Client: Which surface of the target does the binder cover?

Consultant: A patch of helices and neighboring strands on an archaeal transcription regulator, a TrmB N-terminal domain-containing protein. All structures and binding effects here are computed from modelled interfaces, and none is measured.

Client: The target sequence is: MVSMEQVENDMARELMVSMDVIKVYMLLIRKGMLNAREIADELKIDISKVNDALSNLLRDGACIEINGRYEALNPRFAVTNMYRMLCLRMNREVKRNERIDGIASILEKVYDDARR

The starting minibinder is: MSLRERLLEAYREIGDEAEEELEEIVEEYSPEEVVDTLDDLLEEHGVKNGKLFAPYFADQGSSAGKKLLKEYEKRE

Computed backbone of the complex, before any changes:
Amino acid sequence: MVSMEQVENDMARELMVSMDVIKVYMLLIRKGMLNAREIADELKIDISKVNDALSNLLRDGACIEINGRYEALNPRFAVTNMYRMLCLRMNREVKRNERIDGIASILEKVYDDARR
Amino acid sequence: MSLRERLLEAYREIGDEAEEELEEIVEEYSPEEVVDTLDDLLEEHGVKNGKLFAPYFADQGSSAGKKLLKEYEKRE
């Protein structure tokens, strides 16, 4: 059985993003819409690091901003977007990646459970 | 609901309903108008690359996704 910590580490590695990006995204899928100060308070990291992470998530189409709050997109879409953007930045062909698909599937369950 | 509102809802609520809604949208609006609206909408919400939406649905076999991809290709 794969721990959530392992999934987050795998996600950061596969998508070549900082753990701050992963932590912010994971918080948003569990908590819904939050502003940057709320995110910083919850994760106990500097707001400058939160803003950097949010900028990365927005760039990669993993979240959107609505009225000063940020909302995570469904992991099936969001993780696929992040992977596609990585491939484009690295000049790689965008192909099915079973590790990315597995991560997206696991996180979608977390996302769906939080919305129950 | 306006086209803008329908597209935002579809983007926020990815799933089978989003694909069906997108199919209805491309029946009612030209691909050019959909792409223009989507790009403006997503930029306002902090997303700088609206092209991600169309490829996602096209990869799932959506005819609407493929129509929107074709419109983006015409602009390149």

How do they meet?

Consultant: The binder's first helix and the loop after it reach target I64, I66, E71, L73 and F77. Binder H45 and V47 lie along the strand bearing I64 and E65. The binder's fourth helix meets the target's helical residues R76, F77, T80, N81, R84 and M85. Each mutant is made from the working design, the best so far, and compared with it.

Client: What does H45Y do, in the binder's third helix?

Consultant: Predicted affinity falls. Histidine makes a backbone-to-backbone hydrogen bond with target E65 and a further bond to that residue's backbone. Tyrosine keeps the first and gains contact with target I66, but loses the second, which the added packing apparently cannot replace. H45 stays.

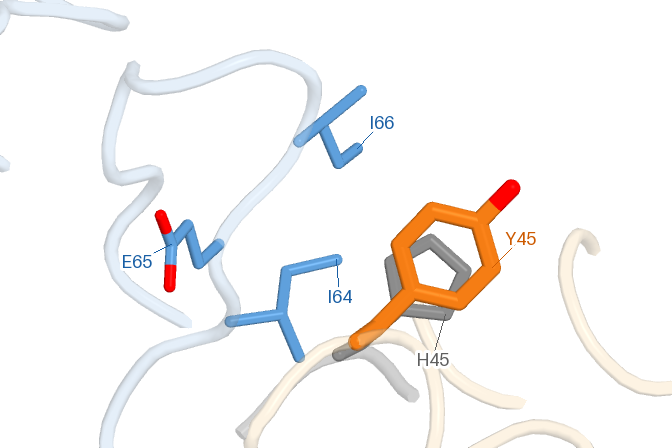
Binder change H45Y near target I64, E65 and I66, with the old side chain gray, the new one orange and target residues blue. Dashes in these pictures mark polar contacts in a single prediction; the text goes by what most predictions agree on, which may be fewer bonds.

Client: And P55A, in the fourth helix?

Consultant: It is predicted to bind much more tightly, and becomes the working design. Both proline and alanine rest against target R84, so the contacts don't explain the gain. Proline lacks a backbone amide hydrogen and can strain a helix, so alanine may steady this segment while remaining small enough to fit.

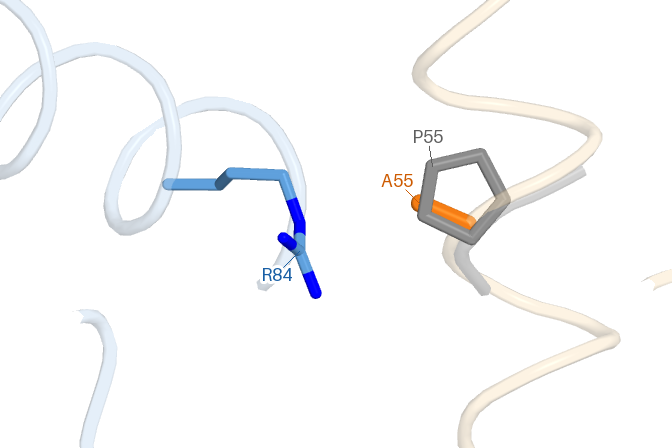
Binder change P55A beside target R84.

Client: Suppose we combine L8F, L52F and A55K.

Consultant: Predicted affinity falls steeply, and the mutant has no reliable docked position. Beforehand, binder L8 grazes target I64, L52 nestles against N81, R84 and M85, and A55 meets R84. Phenylalanine might crowd the site at 52, and lysine might repel R84, but no single change can be blamed. None is kept.

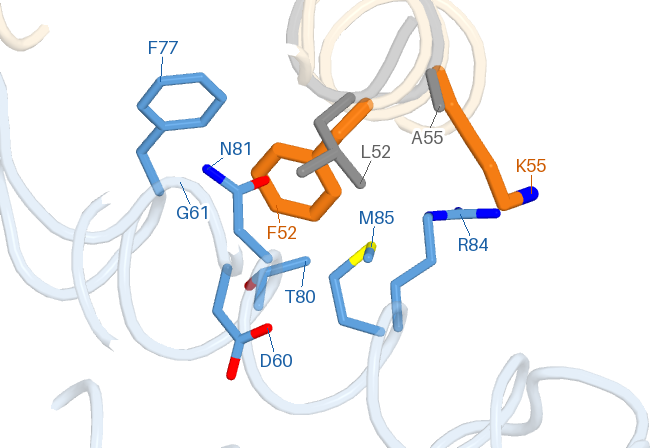
Binder changes L52F and A55K, laid onto the earlier design's pose, near target N81, R84 and M85.

Client: What about L52V with F53I?

Consultant: The pair is expected to hurt badly and is dropped. Again the binder's placement is uncertain, so new contacts can't be described. Valine is shorter than the leucine that reaches target N81, R84 and M85, and isoleucine lacks the ring that meets F77. Both also branch near the backbone, which suits helices less well. Either could be responsible.

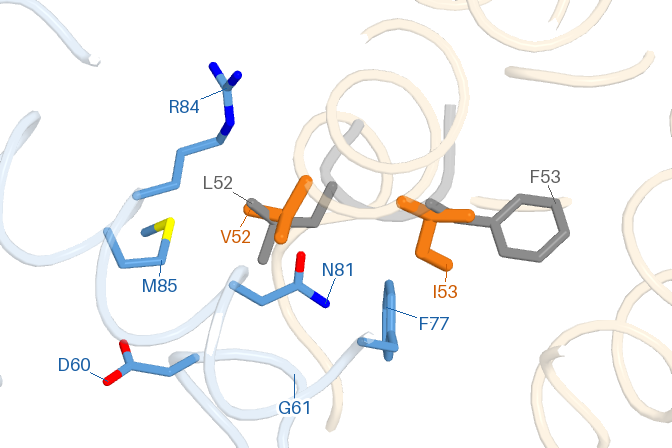
Binder changes L52V and F53I near target F77, N81, R84 and M85.

Client: How does F53K fare?

Consultant: This mutant is predicted to bind far worse, with no trustworthy binding geometry. Here the change is isolated: a ring lying against target F77 becomes a flexible, charged chain. I infer that this spot needs hydrophobic cover, probably aromatic. F53 stays.

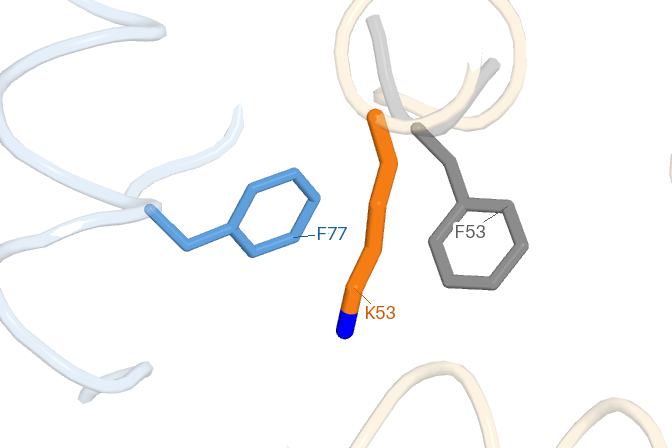
Binder change F53K, laid onto the earlier design's pose, beside target F77.

Client: Take Y11F, H45L and Y56W together.

Consultant: They are expected to reduce affinity greatly, so none carries forward. Binder Y11 lies against target I64, L73 and F77, whereas phenylalanine only brushes L73. L45 adds contact with I66 but, like tyrosine, loses the extra bond to E65's backbone. W56 keeps the contacts with R76, F77 and T80 and adds a hydrogen bond to R76's backbone. Elsewhere, binder R12 leaves I66 and V47 leaves I64. The losses around the strands may outweigh the new bond.

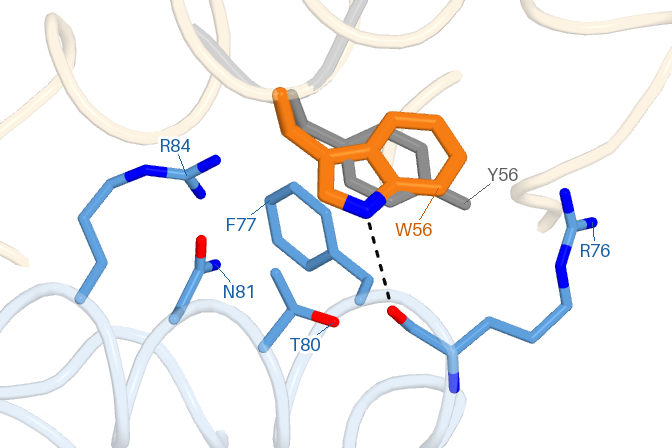
Binder change Y56W near target R76, F77 and T80.

Client: And H45R with Y56H?

Consultant: Predicted affinity falls a long way, and the working design stands. Arginine still touches target I64 and bonds to E65's backbone, but the backbone-to-backbone bond disappears. The smaller histidine at 56 holds R76 and F77 without reaching T80, and binder V47 loses I64. Both sides of the interface thin out, so the damage could come from either change.

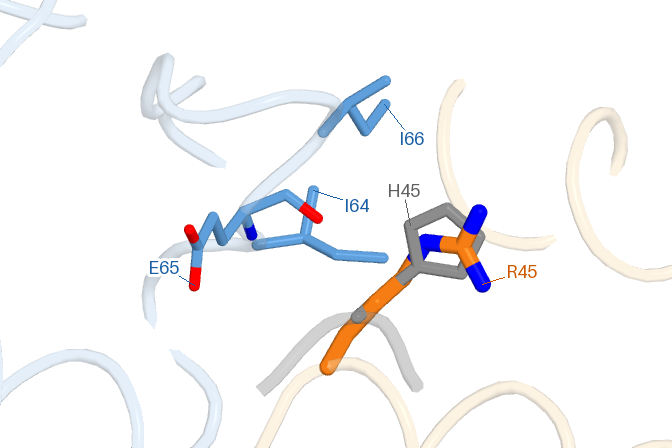
Binder change H45R near target I64, E65 and I66.

Client: What happens with N49T and F53M?

Consultant: The mutant is predicted to bind much more weakly and is set aside. Binder loop residue 49 trades glancing contacts with target R59 and M85 for equally faint ones with L58, G61, I64 and L73. Methionine still meets F77, but the binder shifts. Its L8, L42 and H45 pick up I66, I64 and L58 respectively, while Y11 loses I64 and L73, and R12 loses I66. A hydrophobic residue at 53 may not suffice to hold the arrangement, though N49T could also be moving it.

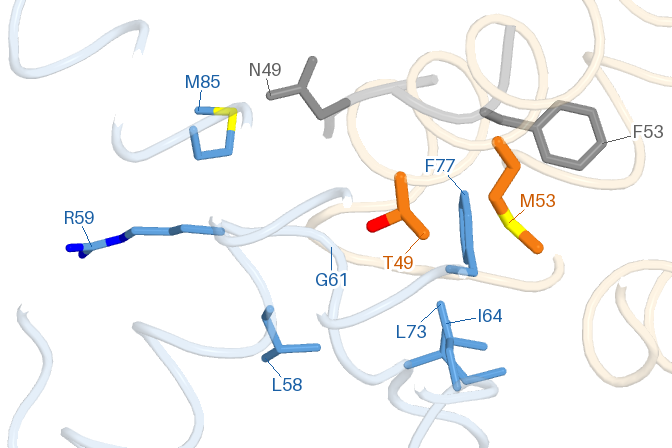
Binder changes N49T and F53M near target L58, I64, L73 and F77.

Client: What does D59E do in the fourth helix?

Consultant: It is expected to hurt. Both acids form a salt bridge with target R84, while binder V47 swaps I64 for L58. Perhaps the longer glutamate keeps its bridge only by nudging the binder, though the contacts leave the cause unclear. D59 stays.

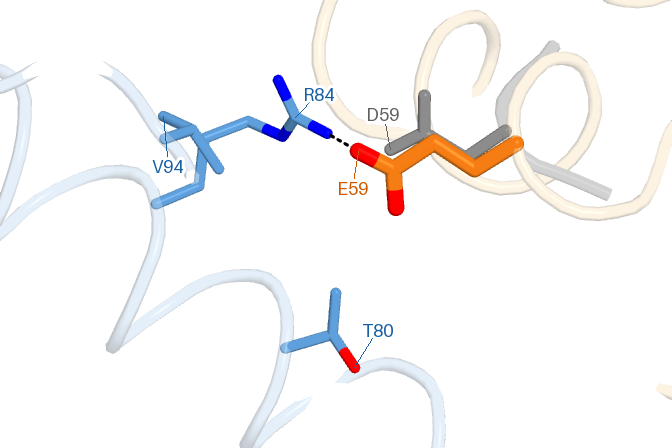
Binder change D59E near target T80 and R84.

Client: How about I14V, A55K and Y56F?

Consultant: That set is predicted to bind far worse and is discarded. Valine keeps isoleucine's contact with target F77. Lysine hardly reaches R84, where alanine sits snugly, and F56 retains R76 and F77 but loses T80. Like histidine, phenylalanine has less reach than tyrosine, which may matter, as may a positive charge near R84. The effects can't be separated.

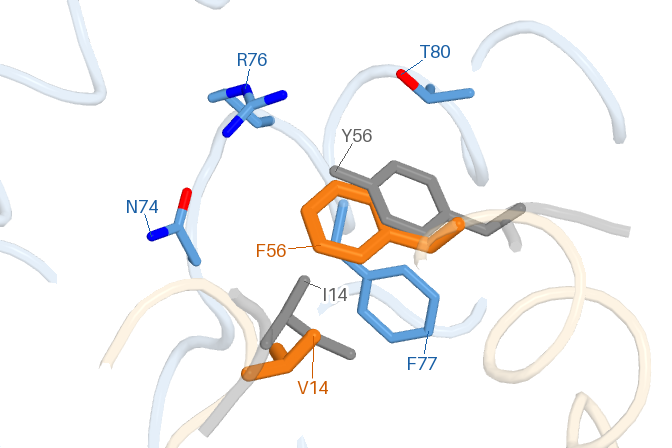
Binder changes Y56F and I14V near target N74, R76, F77 and T80.

Client: What about L8F with E17G?

Consultant: Predicted affinity rises, and both join the working design. In the first helix, leucine only skims target I64, while phenylalanine settles against I64 and I66, a good match for a broad nonpolar ring. Loop position 17 has no lasting target contact either way, but glycine may let the loop adjust: binder I14 gains a backbone hydrogen bond to N74. Binder R12 loses I66. Neither change can take sole credit, but F8 is evidently tolerated in this company.

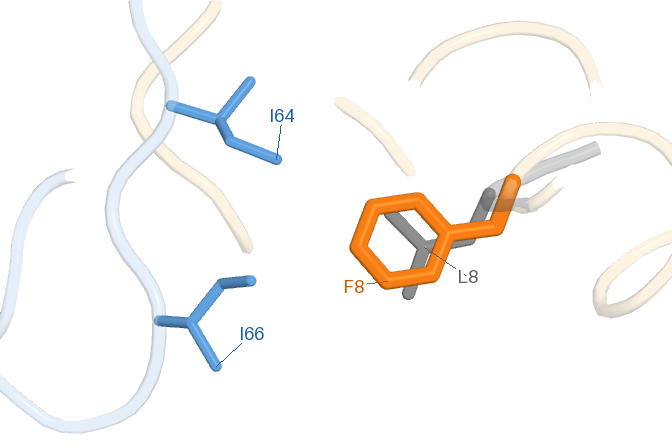
Binder change L8F beside target I64 and I66.

Client: Does A18S, in the second helix, make a difference?

Consultant: Predicted affinity is essentially unchanged. Neither alanine nor serine engages the target consistently, so the added hydroxyl seems to have little to offer. The working design stays as it is.

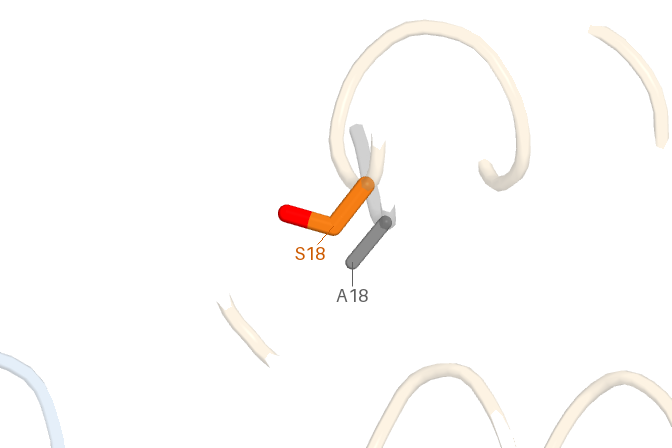
Binder change A18S, with no target residue close enough to be drawn.

Client: And R12K with A55R?

Consultant: Together they are expected to reduce affinity sharply, and neither is kept. Lysine preserves arginine's contact with target I64 and its salt bridge with E71, although binder Y11 loses I64. R55 still touches R84 but now puts like charges close together. Repulsion is a plausible cause and fits the lysine mutants at 55, though each of these also carries other changes.

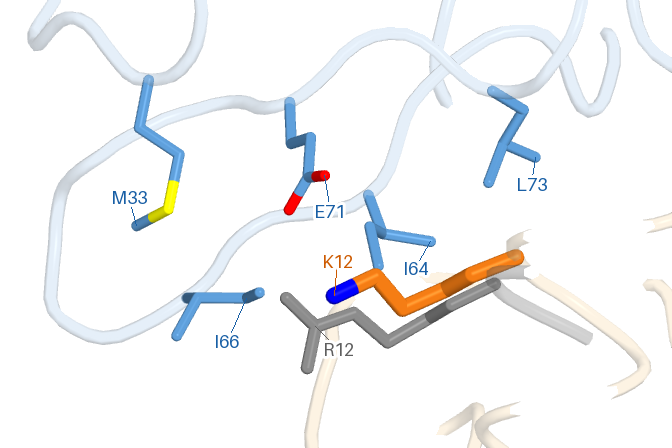
Binder change R12K near target I64, I66 and E71.

Client: What does V47Y do, in the loop after the third helix?

Consultant: It is predicted to bind about equally well. Valine touches target I64, whereas tyrosine lies against R59, and binder N49 gains hydrogen bonds to the backbones of L58 and R59. This looks like an even exchange, and V47 remains.

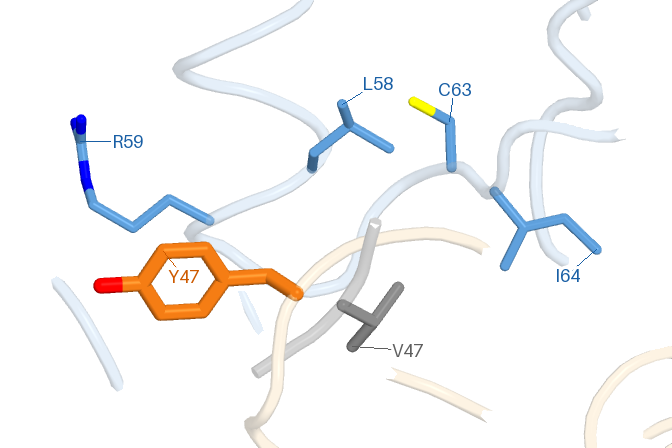
Binder change V47Y near target L58, R59 and I64.

Client: Suppose we make E9R, A10L and A18S.

Consultant: The combination is expected to enhance affinity and becomes the working design. None of these positions holds a persistent target contact, before or after. Nearby, however, binder R12 regains I66, I14 adds contact with R76, and D16 forms a salt bridge with R76. The changes may act indirectly by positioning the first helix and its loop. A18S alone is neutral, which points toward the first-helix pair without settling their individual roles.

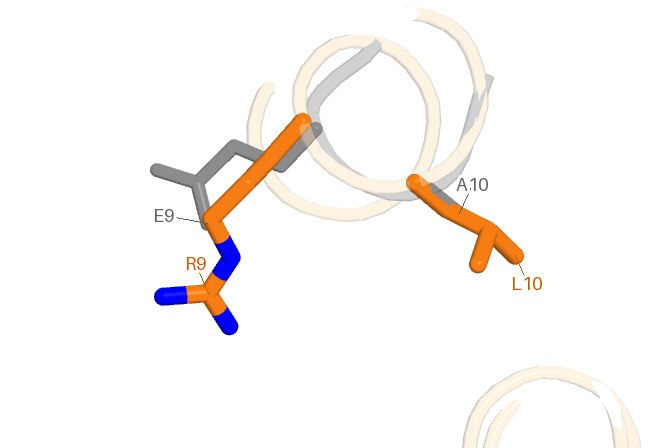
Binder changes E9R and A10L, with no target residue close enough to be drawn.

Client: And G46L, in the loop beside H45?

Consultant: Predicted affinity holds roughly level. Glycine scarcely meets target L58, while leucine rests against L58 and E65. Binder H45 gains contact with I64, but R12 loses it. The extra packing brings no clear net benefit, so G46 stays.

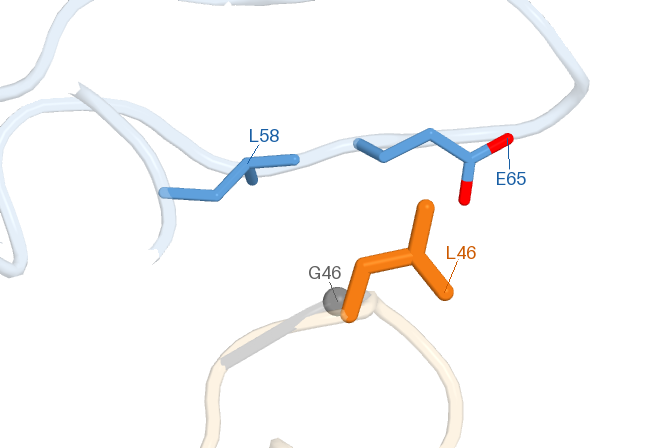
Binder change G46L beside target L58 and E65.

Client: Which design comes out best overall?

Consultant: The one carrying L8F, E9R, A10L, E17G, A18S and P55A. It is predicted to bind much more tightly than the start, with a confidently modelled interface.

Its sequence is: MSLRERLFRLYREIGDGSEEELEEIVEEYSPEEVVDTLDDLLEEHGVKNGKLFAAYFADQGSSAGKKLLKEYEKRE

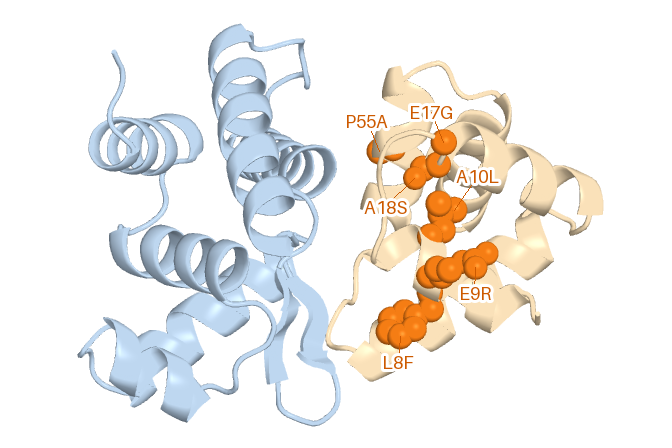
The whole final complex, with the target pale blue, the binder pale orange and side chains that differ from the start shown as orange spheres.

Client: So what does this target want from a binder?

Consultant: The predictions favor hydrophobic cover over target I64, I66, L73 and F77, supplied by binder F8, Y11, I14 and F53. They favor a leucine at 52 against N81, R84 and M85, and a tyrosine at 56 spanning R76, F77 and T80. Around that core, histidine at 45 bonds to E65's backbone, and the I14 backbone bonds to N74. Opposite charges pair up at the edges: binder R12 with E71, and binder D16 and D59 with R76 and R84. Position 55 does best with a small, helix-friendly alanine.

They argue against proline at 55, lysine at 53, tyrosine at 45 and the longer acid at 59. From combined changes, and so less firmly, they also disfavor a positive charge at 55 and replacing Y11, L52 or Y56. Extra bulk at 46 or 47 brings no predicted gain.